Antibody Fv variants against an MbtH-like domain-containing protein

The site on this MbtH-like domain-containing protein posed a mixed chemical problem. Its N-terminal loop set hydrophobic side chains next to hydroxyls and charges of both signs, while the adjoining strands and helices offered aromatic and aliphatic surface. A binder had to cover the greasy parts without leaving polar groups buried and unpaired.

Target sequence: MTSVFDRDDIQFQVVVNHEEQYSIWPEYKEIPQGWRAAGKSGLKKDCLAYIEEVWTDMRPLSLRQHMDKAAG

Starting Fv: VH: QVQLVQSGAEVKKPGASVKVSCKASGYVSPFNIVNWVRQAPGQGLEWMGDILPNIGGTQYDKKFQGRVTMTRDTSISTAYMELSRLRSDDTAVYYCARELDNLDTGDKDDVWGQGTTVTVSS VL: DIQMTQSPSFLSASVGDRVTITCRASQGINSILAWYQQKPEKAPKRLIYAASTLESGVPSRFSGSGSGTEFTLTISSLQPEDFATYYCQQSNSEPITFGQGTKLEIK

Folding the sequences together gives this model.
């Protein structure tokens, strides 16, 4: 079943949260609370390709900082 | 080929809640929406809402707003739909459905769960 | 909300007949329309998406056409396995809505 979010022909934007995790969101819809625009827009596949390129450490930011403190 | 396997049939009293699960049998992208659709006996199909598993963002038809909660657990490839304050007219078969990308063919795969019958009776 | 109205609601036909089912949207939906087949006690099966694109594995006797507000599903030569209920569905905007269905029965 096709959802509006599954369309290949509409504009999406890349969004990011304060844990430096990434997702996609339709450009016409209000960004969910806790997320902000990451500055990349385009078709779904272009946004996913961008995420693959920039999101290289998938650990949440808080976990990364905790592990860095524990390592000393 | 991915299958969506739903939880078993439920019998509930008015005022109760039901939570239906939908588990994928293999890998599914968290960027593909999970839809929830119900069908009352002898009636048509009714979209209830959807969830994007990646961020847990949801959209609900206003008919269900305030009574439905859609969630997921990406670690076990499972989506959930919970409907509260059940009424007799909530008796229906509840389906989860997804459109997936077939990386081998480039086609879109339409995948539905087998359906979960929820009966609400006193 | 976008209402989807199918016509006819009920259709009686014989094996070998050509049938056409119409779906009308209350607002323009471009070509963002799908057709589903449902048999008793089974989940719906998508036949066509994007108004005219045939799903892999669906027989070529099924075809779809239309854009904007009016769409048709055509079955060029009915087979015994085609007797089912058919639904159109738009996903141009939320809420996603279905037509009321067309029950296709043996004459």
């Amino acid at each position: 079943m096709t959802s509006v979010f599954d369309r290949d022909d509409i504009q999406f934007q890349v969004v990011v949260n304060h844990e430096e995790q990434y997702s996609i969101w339709p450009e016409y819809k209000e960004i969910p609370q806790g997320w902000r625009a990451a500055g990349k827009s385009g078709l779904k596949k272009d946004c996913l390709a961008y995420i693959e390129e920039v999101w290289t450490d998938m650990r949440p930011l808080s976990l990364r900082q905790h592990m860095d403190k524990a390592a000393g | 080929q991915v299958q969506l396997v739903q939880s078993g049939a439920e019998v509930k009293k008015p005022g109760a809640s039901v939570k239906v699960s939908c588990k994928a049998s293999g890998y599914v992208s968290p960027f593909n929406i999970v839809n929830w659709v119900r069908q009352a006996p002898g009636q048509g199909l009714e979209w209830m809402g959807d969830i994007l598993p990646n961020i847990g963002g949801t959209q609900y038809d206003k008919k269900f707003q305030g009574r439905v909660t859609m969630t997921r657990d990406t670690s076990i490839s499972t989506a959930y739909m919970e409907l509260s304050r059940l009424r007799s007219d909530d008796t229906a078969v509840y389906y989860c459905a997804r459109e997936l990308d077939n990386l081998d063919t480039g086609d879109k795969d339409d995948v539905w769960g087998q359906g979960t019958t929820v009966t609400v009776s006193s | 909300d976008i209402q989807m109205t199918q016509s006819p609601s009920f259709l009686s036909a014989s094996v070998g007949d050509r049938v056409t089912i119409t779906c009308r949207a209350s607002q323009g939906i471009n070509s963002i329309l799908a057709w589903y087949q449902q048999k008793p006690e089974k989940a719906p099966k998508r036949l066509i998406y994007a108004a005219s694109t045939l799903e892999s594995g669906v027989p070529s006797r099924f075809s779809g056409s239309g854009s904007g507000t009016e769409f048709t599903l055509t079955i060029s030569s009915l087979q015994p396995e085609d007797f089912a209920t058919y639904y159109c569905q738009q996903s141009n905007s939320e809420p996603i809505t279905f037509g009321q269905g067309t029950k296709l029965e043996i004459k």

All structures were computed, and each effect reflects a model's assessment of the interface, not a measurement. Binder residues carry H: or L: for the heavy or light chain, target residues have no prefix, and numbering is sequential along each chain. Each candidate was compared with its parent, the best design up to that point.

The binding outlook for H:F31->Y was likely neutral. Both rings at this CDR-H1 position lay against I24 and L48, with a backbone hydrogen bond to K44. The added hydroxyl found no partner, and the parent was retained.

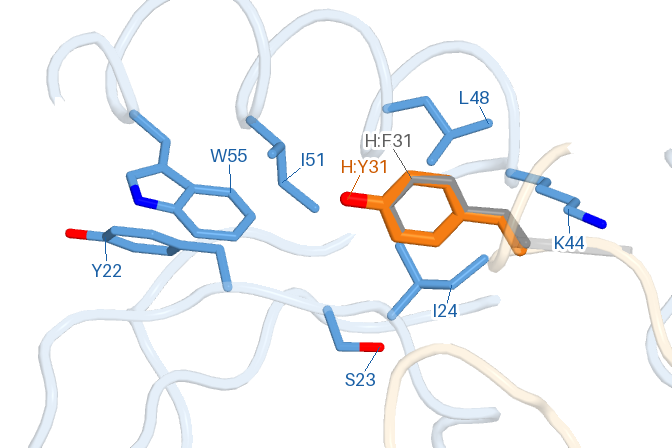
H:F31->Y near I24, K44 and L48, with the old side chain gray, the new one orange and target residues blue. These views use one predicted model apiece and draw its polar contacts as dashes; the text follows the consensus of the predictions, so the two can differ.

With H:Q59->Y, L:Q89->S and L:E94->H, the candidate likely ranked below the parent as a binder. In the parent, H:Q59 touched F5 and hydrogen-bonded to K29, L:Q89 touched M1, and L:E94 formed a salt bridge with K29. The candidate could not be placed reliably, so disrupted pairing with K29 was only a possible cause.

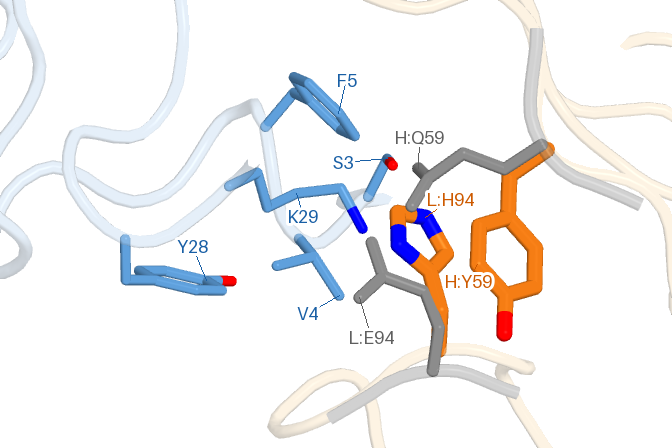
L:E94->H and H:Q59->Y near F5, Y28 and K29.

For H:I55->V, H:K108->Y and L:E94->M, expected binding was far weaker than the parent's. These substitutions shortened a side chain resting on W25 and W35 and removed the charges paired with D8 and K29. Losing both salt bridges plausibly hurt, but no dependable structure emerged to show it.

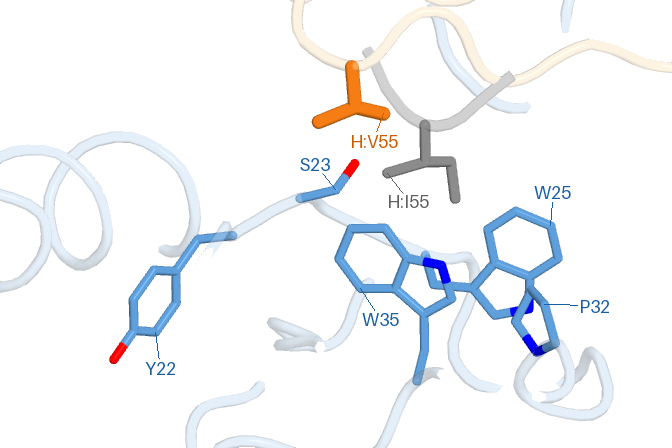
H:I55->V near W25, P32 and W35.

In the H:L52->K, H:E99->K and L:E94->L candidate, predicted recognition of the target was far poorer. Lysines replaced a leucine lying on W25 and a glutamate bonded to T2, while K29 lost its acidic partner. Any relief of the repulsion between H:E99 and D6 apparently failed to compensate, though the new contacts were uncertain.

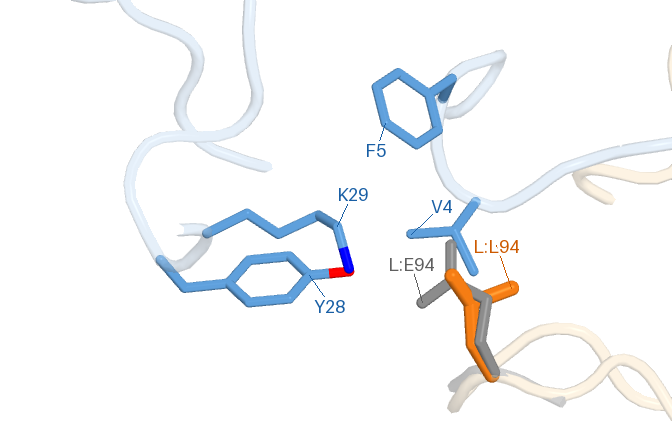
L:E94->L, laid onto the parent's pose, near V4, Y28 and K29.

For H:N54->S, the predicted binding outlook was strongly positive. Serine kept this CDR-H2 position's hydrogen bond to S23 with less bulk. Elsewhere H:I55 reached P32 and L:Q89 bonded to the T2 backbone, although L:E94 lost a bond to Y28. The shorter side chain may have let the loop settle more comfortably. This candidate became the parent.

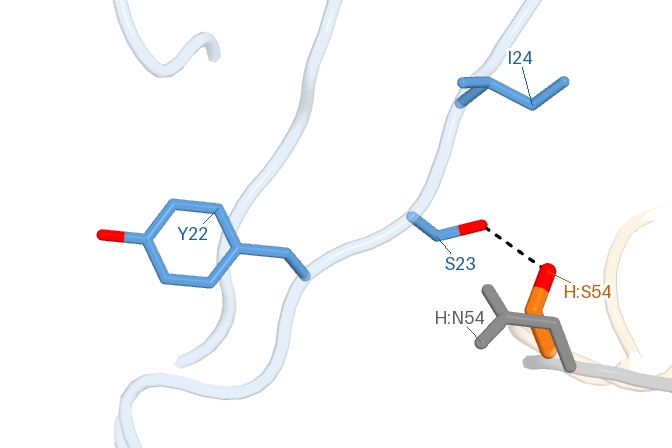
H:N54->S near Y22, S23 and I24.

With H:N32->A, H:D110->Y and L:N92->Q, the binder likely ranked far below the parent. H:N32 had only grazed the target, and L:Q92 preserved the backbone bond to R7. The clearest change was in CDR-H3, where tyrosine engaged T2 in place of aspartate's bond to the M1 backbone. H:N35 and H:V37 also lost touch with M1, suggesting that the N-terminus had been unseated.

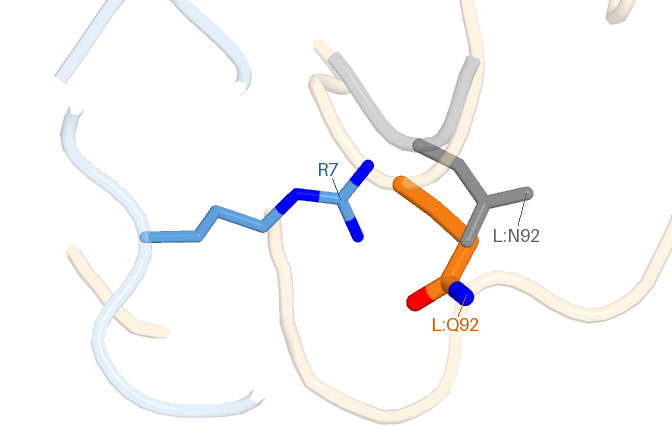
L:N92->Q beside R7.

For H:F31->I, binding was expected to be weaker than the parent's. Phenylalanine had spanned S23, I24, L48 and I51, whereas isoleucine touched only L48 and lost the backbone bond to K44. A short, beta-branched side chain seemed unable to cover this patch.

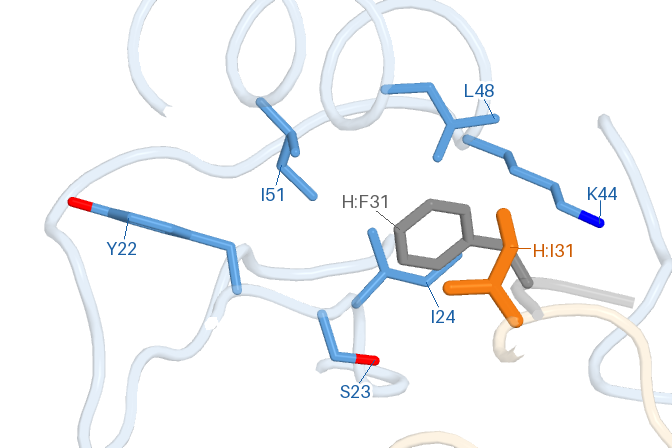
H:F31->I near I24, K44, L48 and I51.

With H:L52->D, H:R98->Y and L:S93->L, modelled recognition was much poorer. Aspartate traded leucine's contacts with F5 and W25 for a hydrogen bond to S23. H:Y98 kept the main-chain bond to M1, and L:L93 remained marginal. A charge beside aromatic surface was the likeliest liability, though it was not tested alone.

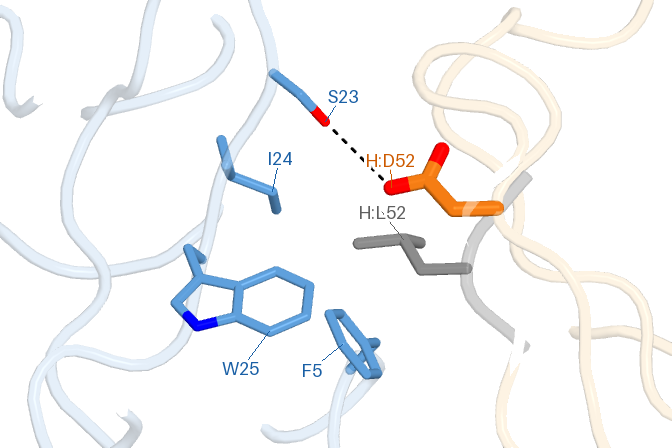
H:L52->D near F5, S23 and W25.

H:F31->M had a likely neutral binding outlook. Methionine reached S23, L48 and I51 but gave up I24 and the backbone bond to K44. This suggested that neither a ring nor that bond was essential if the side chain covered enough hydrophobic surface. The parent kept phenylalanine.

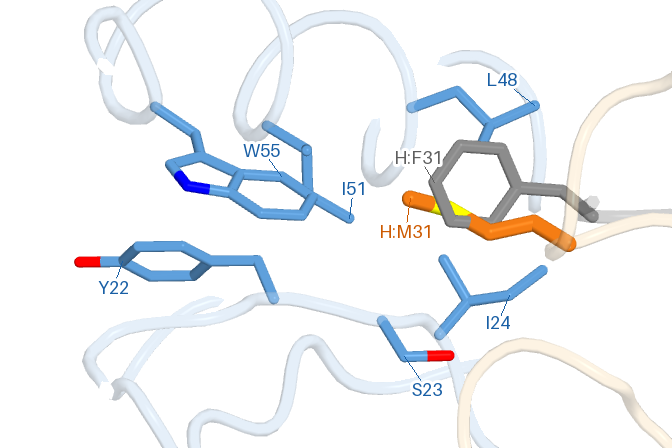
H:F31->M near S23, L48 and I51.

With H:I33->V and L:I96->S, the binder likely ranked alongside the parent. Both positions lost contact with S3. Valine still met F5, while serine only brushed M1, against which isoleucine had rested. The interface apparently tolerated this trimming, but neither substitution was carried forward.

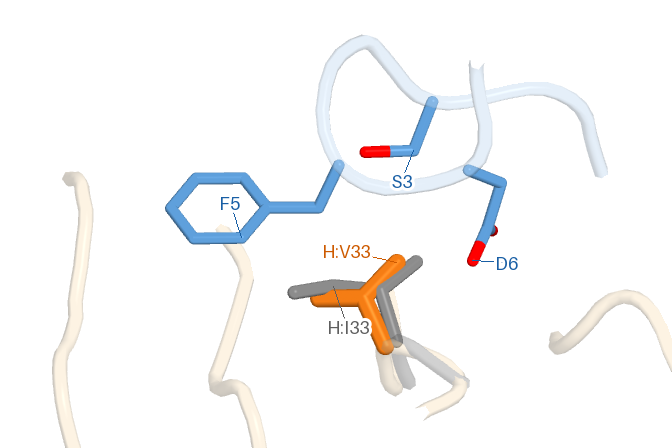
H:I33->V near S3, F5 and D6.

For H:N32->Y and L:I32->N, expected binding was stronger than the parent's. The tyrosine leaned on K44, which asparagine had scarcely reached. In CDR-L1, L:N32 kept isoleucine's contact with R7 and added a hydrogen bond, as suits an amide beside arginine, and the L:S91 backbone also bonded to R7. Either substitution could have supplied the gain, and both entered the parent.

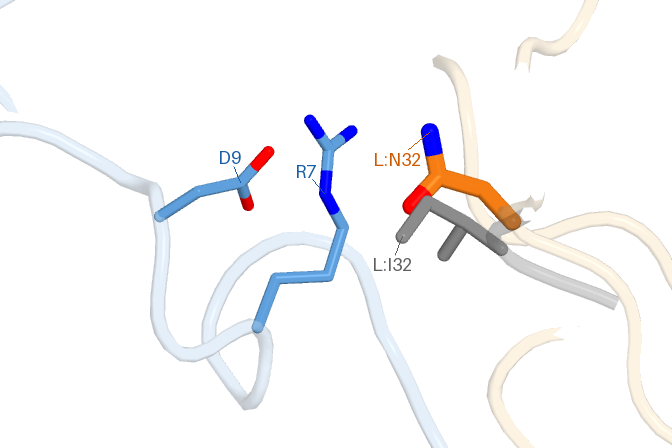
L:I32->N near R7 and D9.

In the H:Y32->N, H:I33->A and H:D107->E candidate, predicted recognition was better. The restored asparagine exchanged the K44 contact for a hydrogen bond to D6. Alanine still touched F5 and added a backbone bond to D6, while H:D50 gained a bond to S3. Neither acid at H:107 held a steady contact. Less bulk may have let CDR-H1 approach D6, but the contributions were not separated. This became the parent.

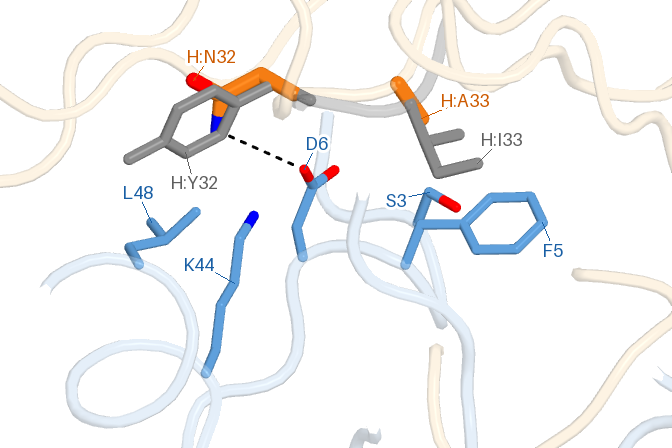
H:I33->A and H:Y32->N near F5, D6 and K44.

On this parent, the binding outlook for H:F31->I was likely negative. Isoleucine again held only L48, giving up I24, I51 and the K44 backbone bond, and neighbouring H:N32 lost its bond to D6. The repeat supported the inference that reach mattered here.

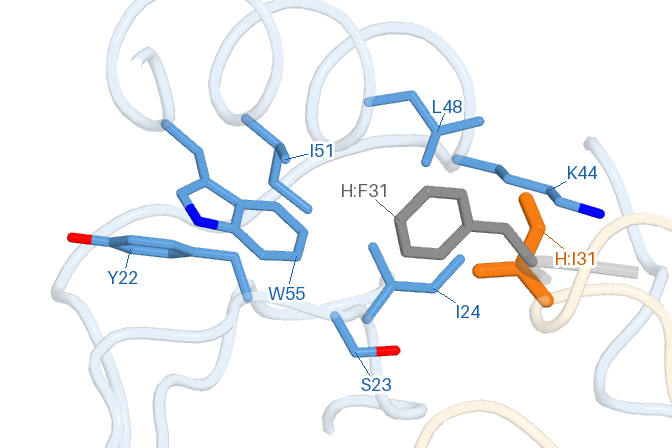
H:F31->I among I24, K44, L48 and I51.

With H:F31->L, H:L52->F and L:E94->R, the binder likely ranked far below the parent. Leucine missed I24 and I51, and arginine lost both the V4 contact and the salt bridge to K29, whose charge it shared. H:F52 added I24 and W25 to the existing F5 contact, and H:D101 paired with K44, but these gains apparently could not offset the losses.

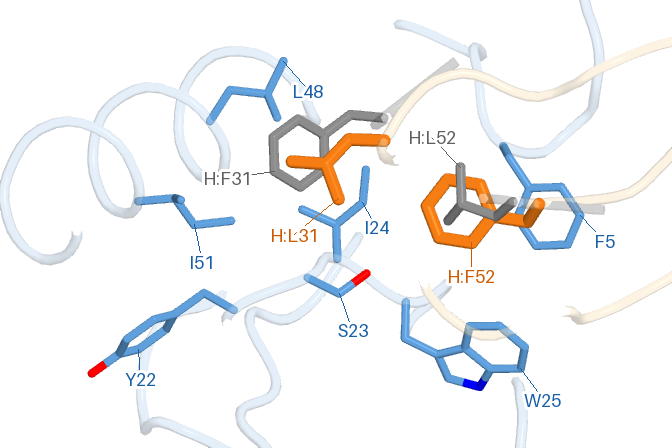
H:F31->L and H:L52->F near F5, I24, W25 and L48.

For H:L52->F, L:S91->R and L:E94->Y, binding was expected to be much weaker than the parent's. L:Y94 touched V4 and F5 but formed no salt bridge, while L:R91 lost the backbone bond to R7 and lay against that like-charged residue. H:F52 reached I24 as H:F31 lost I24 and I51, so the rings may have competed for space. No single cause was isolated.

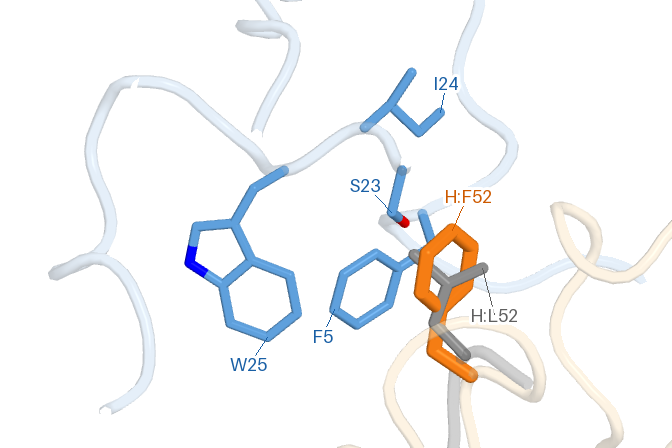
H:L52->F near F5, I24 and W25.

With H:E99->N, L:N92->Y and L:E94->D, recognition was predicted to remain intact. H:N99 removed the like charge near D6 and bonded to the M1 backbone, but let go of T2. L:Y92 added packing against R7, and L:D94 kept the K29 salt bridge without touching V4. CDR-H1 lost its bonds to D6, so gains and losses may have cancelled. The parent stood.

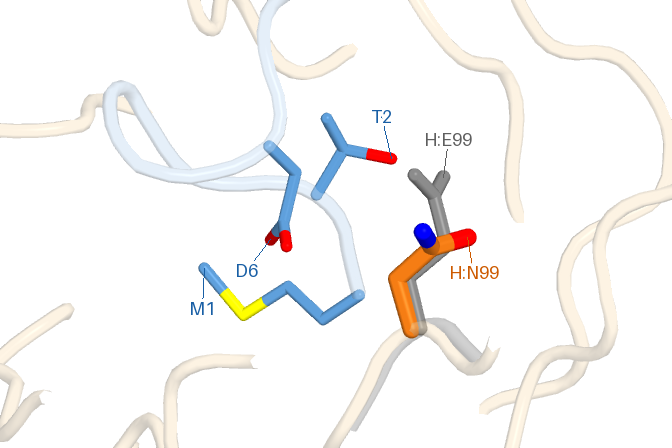
H:E99->N near M1, T2 and D6.

The best design carried H:I33->A, H:N54->S, H:D107->E and L:I32->N, with H:N32 back as it began. Its interface was modelled confidently, and its predicted binding ranked far above that of the start.

Final Fv: VH: QVQLVQSGAEVKKPGASVKVSCKASGYVSPFNAVNWVRQAPGQGLEWMGDILPSIGGTQYDKKFQGRVTMTRDTSISTAYMELSRLRSDDTAVYYCARELDNLDTGEKDDVWGQGTTVTVSS VL: DIQMTQSPSFLSASVGDRVTITCRASQGINSNLAWYQQKPEKAPKRLIYAASTLESGVPSRFSGSGSGTEFTLTISSLQPEDFATYYCQQSNSEPITFGQGTKLEIK

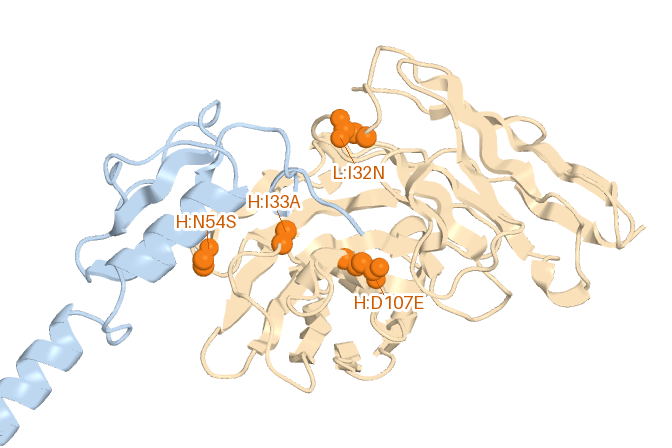
The final complex, with the target pale blue, the binder pale orange and side chains that differ from the start as orange spheres.

Overall, the predictions favored enclosing M1 between the two chains, against H:V37, H:W47, H:W112, L:Y36 and L:F98, with H:N35, H:R98 and H:D110 bonding to its backbone. Along the rest of that loop they favored compact or polar partners: H:D50 for S3, H:N32 and H:A33 for D6, L:N32 for R7 and H:K108 for D8. The clearest single preference was serine at H:54, facing S23. At H:31, phenylalanine, tyrosine or methionine suited the patch around L48, while aliphatic H:L52 and H:I55 covered F5, W25 and W35. An acid at L:94 paired with K29.

The predictions argued directly against isoleucine at H:31. They also disfavored a charge or phenylalanine at H:52, a non-acidic residue at L:94, arginine at L:91 and tyrosine at H:110, although those warnings came only from candidates carrying several substitutions.